# Substitutions in a nanobody designed against TusB

The target was the sulfurtransferase complex subunit TusB, from Halobacteria.

Target sequence: MLYLIDEPMADIGLRTAAGDPEAVVVLLQDGVYLTPEIDADLYAVEKDVAVRGVDLPTEIESVSYDAVVELIVENEVKNFA

Starting nanobody, numbered sequentially along its chain: QVQLQESGGGLVQAGGSLRLSCAASGSDSDFLFAGWYRQAPGKQRELVAVIFHDKTKYADSVKGRFTISRDNAKNTVYLQMDSLRPEDTAVYYCNAILEYSYSPQYWGQGTQVTVSS

Predicted structure:
């Protein structure tokens, strides 16, 4: 399942994703400041990362808005953003 | 409860234009993601156009003819359909994700578009 996560709802969003063995997480906006410690495929929106000057950990892959759109159309989505 | 209501479908001659509208009710939240899908009889539902932030994606078959847009003040997403062809005949469905909601994607009931030659 795809989890869209921004900072305001991140606590509940990441706990929900941690219960899903097939979780794909996309961090948006201020959510890109987070360093989640869950077993999931972790992505952060490249535009949001660049604007904020964030250094992503190796475990978090940068993705374009185009890639996020592809993820949304291909998956079931839970929104926390 | 959130509902999506499509409008603007109908019968039009090839080469004509239609504008579809999808209004969200039951929430004050803006659209995070919105899109249009279509399904012709006996075919699988296919993506037509989607919008996420300032980014749009179109099916190759509609590029240059269809334009998706949104007006968050009216909680409405539009599909401007120009240079219509008989193969555009389908039921068009609105799909959306609203900001700050645990909700899954919402789907409208669909609106029929019929393009005659």

All structures and binding outcomes were predicted by computation rather than measured.

## K55Y

We began with K55Y in the binder's CDR2, and the modelled interface improved. Lysine had rested against target Y65. Tyrosine kept that contact, reached target D66 and V69, and hydrogen-bonded to D66, while binder K57 gained a salt bridge to the same aspartate. The broad ring probably covered this helical surface better, and Y55 entered the baseline, our best design so far.

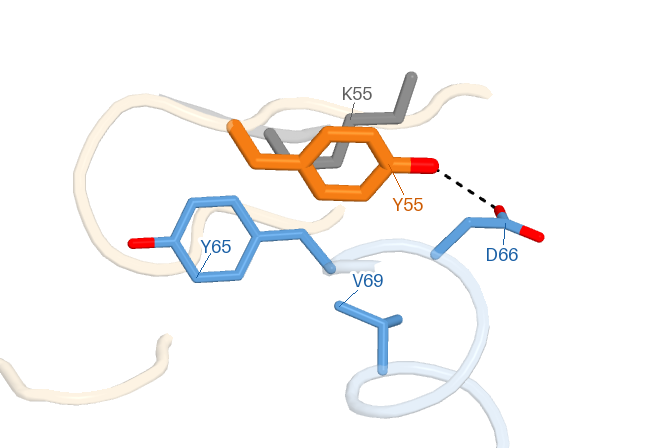
K55Y is shown with the old side chain in gray, the new one in orange, and target Y65, D66 and V69 in blue. The close-ups each come from a single predicted structure, whose polar contacts are dashed; the text follows the consensus of the predictions, so the two can differ.

## F33T

With F33T in CDR1, predicted affinity decreased. Phenylalanine had leaned on target I72, which the shorter threonine hardly reached. Binder F52 also lost target V69, and binder H53 lost target Y65. New contacts from binder Y100 apparently could not replace that hydrophobic coverage, so F33 stayed.

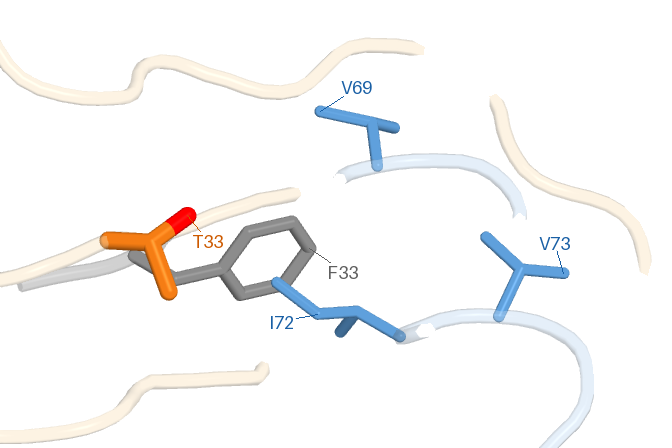
F33T is shown beside target V69, I72 and V73.

## E99W

The next round brought E99W in CDR3, and predicted affinity increased sharply. Glutamate had only grazed target N79 and A81, whereas tryptophan settled against target Q29 and A81. Binder I97 also reached target I72.

Some polar contacts disappeared: those from binder Y55 and K57 to target D66, and a backbone hydrogen bond from binder Y102 to target N79. Filling space beside the target's loops with a large ring seemed to matter more. We carried W99 forward.

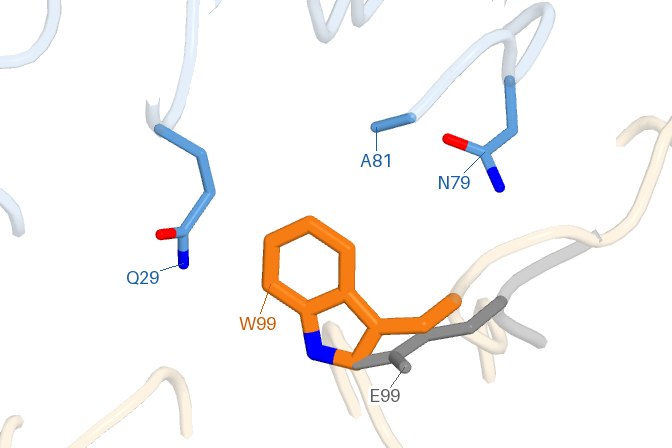
E99W appears with target Q29, N79 and A81.

## Q105F

After Q105F, further along CDR3, the modelled interface deteriorated. Phenylalanine kept glutamine's contact with target V77 and added I72. However, binder I97 lost that same isoleucine, and the backbone hydrogen bond between binder S101 and target N79 disappeared. The ring may have disturbed its neighbors' fit, and the baseline kept Q105.

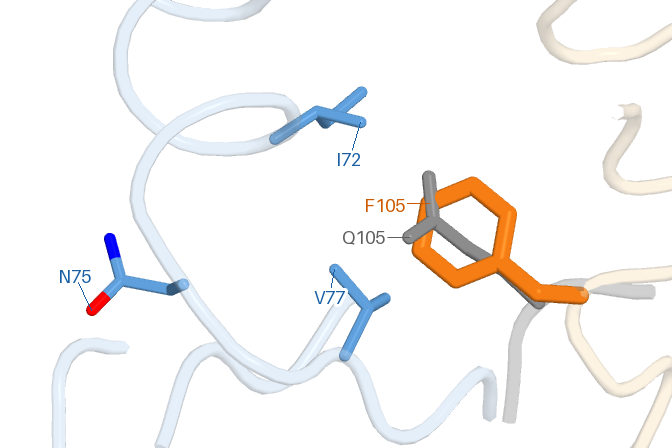
Q105F is drawn with target I72, N75 and V77.

## H53R

H53R in CDR2 left predicted affinity about the same. Like histidine, arginine lay against target Y65, and it added a hydrogen bond there and a salt bridge to target D48. The polar links to target D66 returned, although binder S101 lost its bond to target N79. The new polar pairs perhaps only repaid the cost of shedding water. H53 remained.

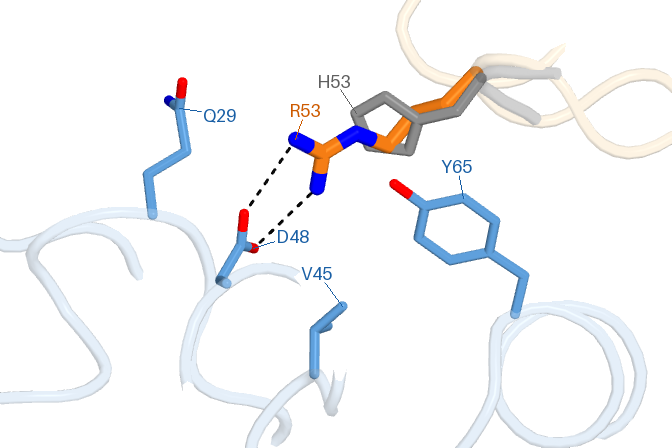
H53R is shown among target Q29, V45, D48 and Y65.

## Y100D

With Y100D in CDR3, the modelled interface was neither better nor worse. Both residues made a backbone-to-backbone hydrogen bond with target A81, which could explain why the ring was dispensable. Binder D100 and Y102 gained backbone bonds to target N79 as binder S101 lost its own. The substitution was not kept.

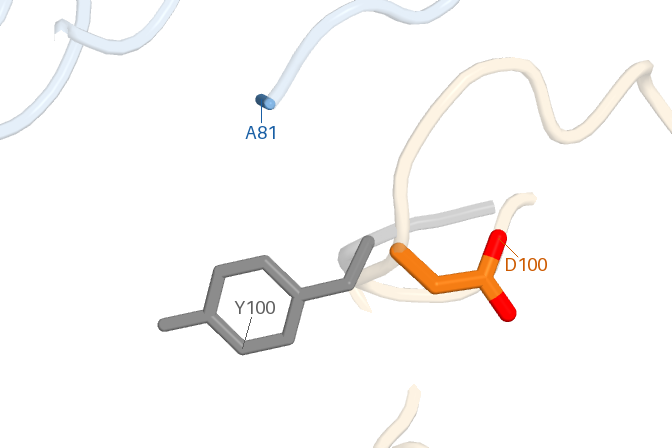
Y100D appears next to target A81.

## H53F

Back in CDR2, H53F made no real difference to predicted affinity. One ring replaced another against target Y65, presumably doing much the same job. Binder F52 reached target I72, and binder Y55 and K57 regained their polar links to target D66, without evident benefit. The baseline retained histidine.

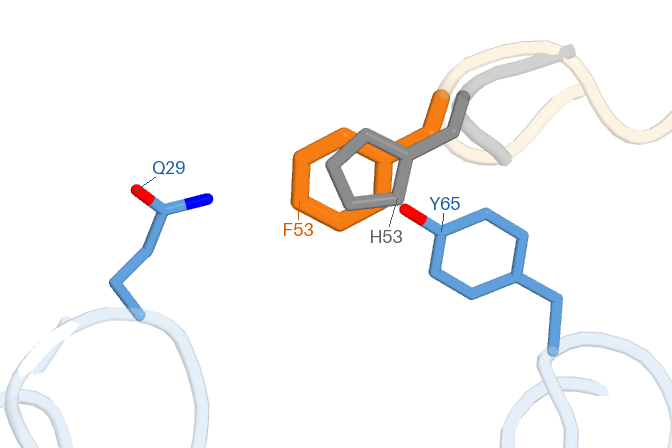
H53F is drawn beside target Q29 and Y65.

## K57R

Predicted affinity held steady after K57R in CDR2. Lysine had formed a salt bridge with target E70, while arginine only brushed target V69 and E70. We could infer that this bridge contributed little, as is common for exposed charge pairs. K57 stayed.

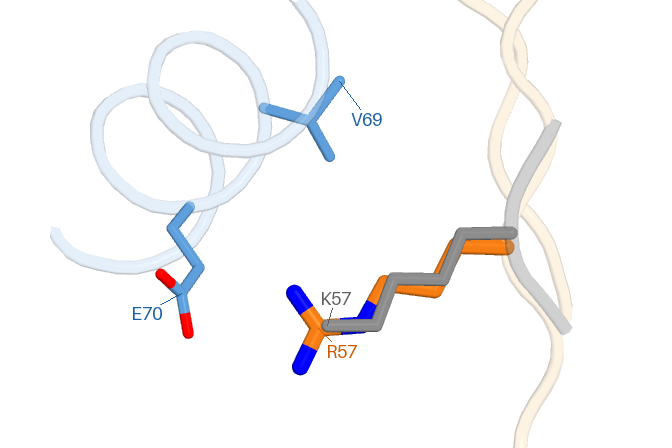
K57R is shown with target V69 and E70.

## D54H

D54H, also in CDR2, made the modelled interface deteriorate severely. Aspartate had formed a salt bridge with target K47, and histidine found no lasting partner. Renewed polar links to target D66 did not compensate. Unlike the bridge in the previous round, this charge pair appeared important, and D54 was retained.

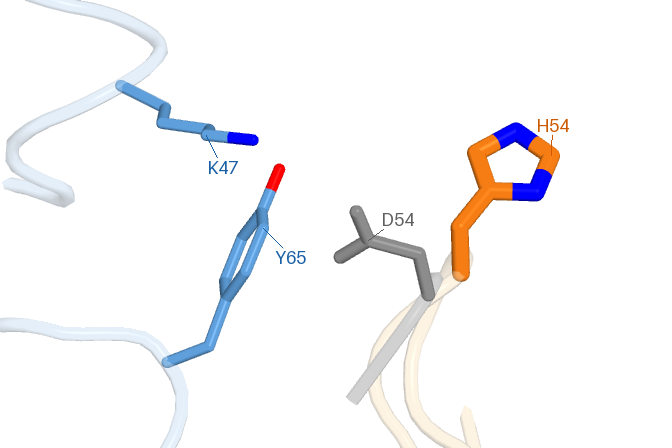
D54H appears beside target K47 and Y65.

## V50R

Next came V50R in CDR2, and predicted affinity decreased steeply. Valine had sat against target V69. With arginine, the binder could not be placed reliably on the target, so we had no new contacts to read. A long, charged side chain plausibly did not fit this small hydrophobic site. The baseline kept V50.

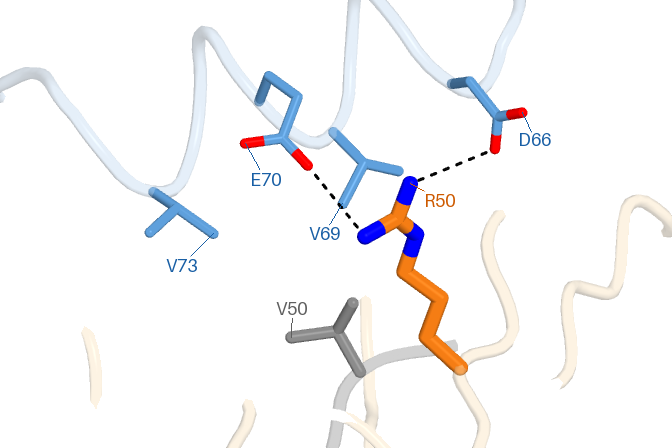
V50R is drawn with target D66, V69, E70 and V73.

## P104G

With P104G in CDR3, the modelled interface improved. Proline and glycine alike made only glancing contact with target V77, so the position's own contacts did not explain the result. Nearby, binder Y102 gained a contact with target A81. Removing proline's backbone constraint may have let the loop settle more comfortably, and G104 joined the baseline.

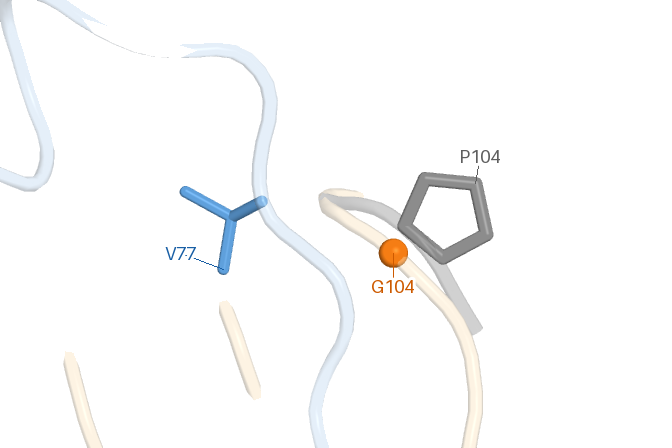
P104G is shown near target V77.

## H53R alongside G104

H53R returned on the new baseline, and predicted affinity was again essentially unchanged. Arginine preserved histidine's contact with target Y65 and once more added a hydrogen bond to it and a salt bridge to target D48. Extra polar contacts here thus brought no clear gain in either background, and H53 stayed.

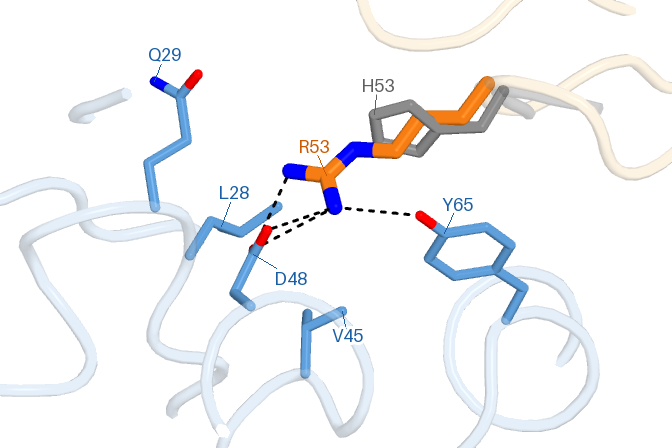
H53R appears among target L28, Q29, V45, D48 and Y65.

## F52R

F52R in CDR2 produced a large decrease in predicted affinity. Phenylalanine had spanned target Y65, V68 and V69. Arginine held only Y65, with an added hydrogen bond, and the contacts of binder L32, F33 and H53 shifted or vanished. A charged group seemed poorly suited to this largely nonpolar helix face, so F52 remained.

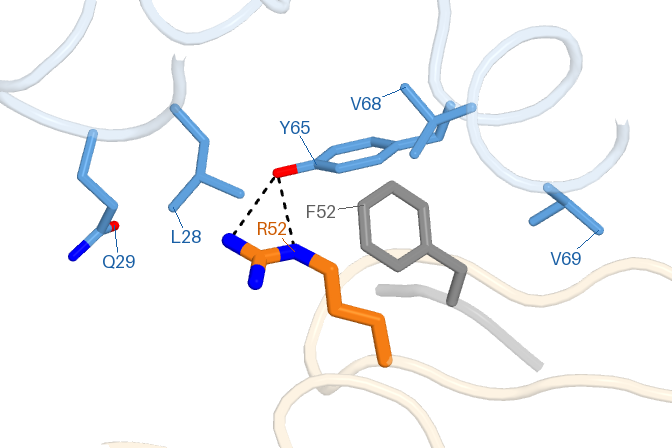
F52R is shown with target L28, Q29, Y65, V68 and V69.

## Y55D

The modelled interface deteriorated greatly with Y55D in CDR2. Tyrosine had covered target Y65, D66 and V69. Aspartate still met Y65 and hydrogen-bonded to the backbone of D66, but it lost V69 and brought its negative charge close to that of D66. The bridge from binder D54 to target K47 also broke. Repulsion and lost coverage probably both contributed, and we kept Y55.

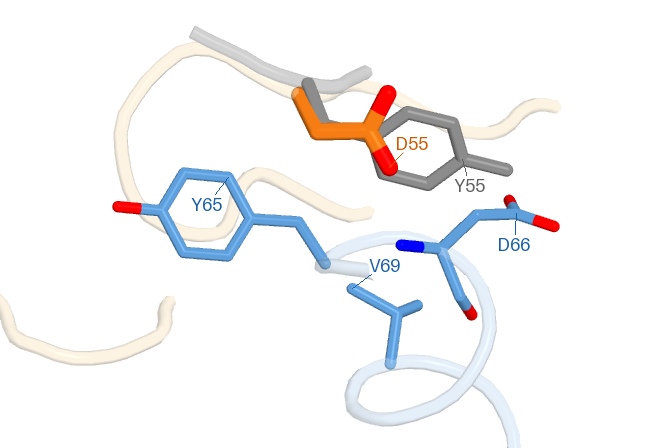
Y55D is drawn beside target Y65, D66 and V69.

## Q105Y

Following Q105Y in CDR3, predicted affinity decreased. Tyrosine retained glutamine's contact with target V77, reached target I72 and hydrogen-bonded to its backbone. Meanwhile, binder F33 traded target V69 for V73, which binder L47 lost. Both aromatic substitutions here seemed to gain local contact at their neighbors' expense. Q105 stayed.

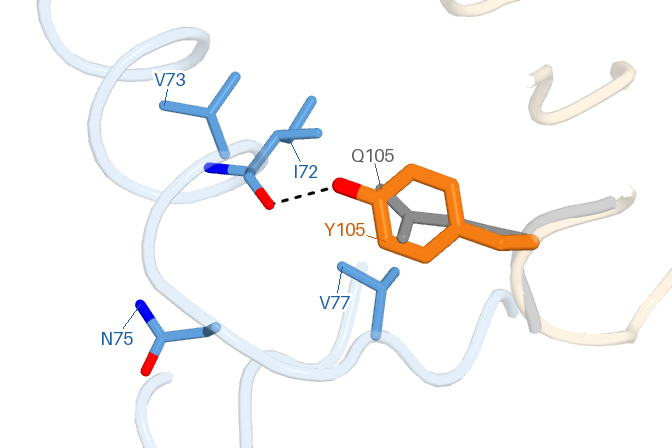
Q105Y appears with target I72, V73, N75 and V77.

## F52K

When F52K was tried in CDR2, the modelled interface deteriorated sharply. Lysine still touched target Y65, V68 and V69, just as phenylalanine had, so the contacts alone did not account for the drop. As with arginine, the likely cost lay in replacing a flat, nonpolar ring with a flexible, charged chain. The baseline kept F52.

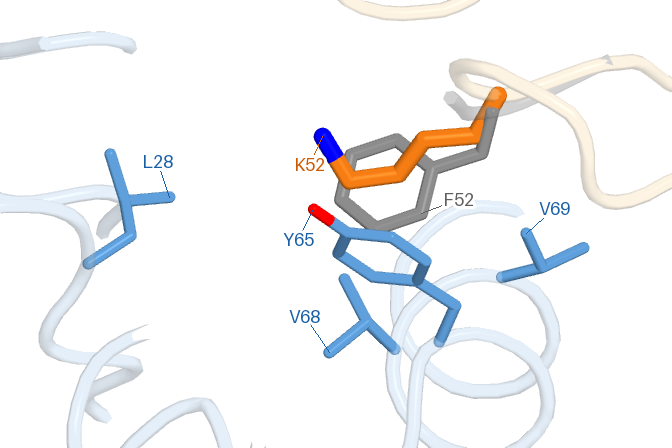
F52K is shown beside target L28, Y65, V68 and V69.

## L98I

L98I in CDR3 left predicted affinity about where it was. Both residues hydrogen-bonded to target N79 through the backbone, an interaction unlikely to distinguish such similar side chains. Contact with target V73 passed from binder L47 to binder F33. L98 was retained.

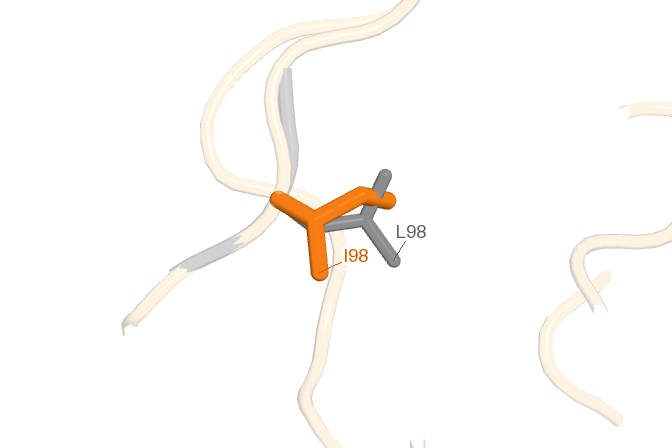
The binder's L98I substitution is shown in close-up.

## K55Y, E99W and P104G together

The best design combined K55Y, E99W and P104G. Its interface was modelled with confidence, and its predicted affinity was far above that of the starting nanobody.

Final sequence: QVQLQESGGGLVQAGGSLRLSCAASGSDSDFLFAGWYRQAPGKQRELVAVIFHDYTKYADSVKGRFTISRDNAKNTVYLQMDSLRPEDTAVYYCNAILWYSYSGQYWGQGTQVTVSS

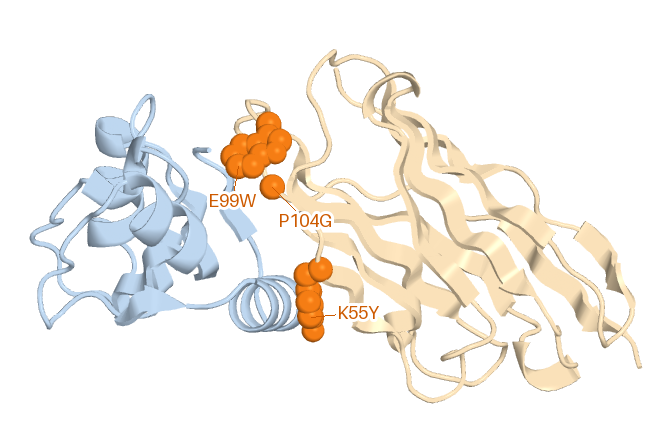
The final complex is shown with the target in pale blue, the binder in pale orange and the substituted side chains as orange spheres.

So what did this target want from a binder? Along the target helix from Y65 to V73, the predictions favored hydrophobic coverage: aromatic rings at binder positions 33, 52 and 55, and a compact nonpolar residue at 50. They also favored an acidic residue at binder position 54, facing target K47.

At the target's C-terminal strand and loop, the favored CDR3 made backbone hydrogen bonds with target N79 and A81. It placed a large aromatic at binder position 99 against target Q29 and A81, with glycine preferred to proline at binder position 104. Binder positions 53, 57, 98 and 100 tolerated the substitutions tried without benefiting.

The predictions argued against positive charge at binder positions 50 and 52, negative charge at 55, a small polar residue at 33, loss of the acid at 54, and aromatic rings in place of glutamine at 105.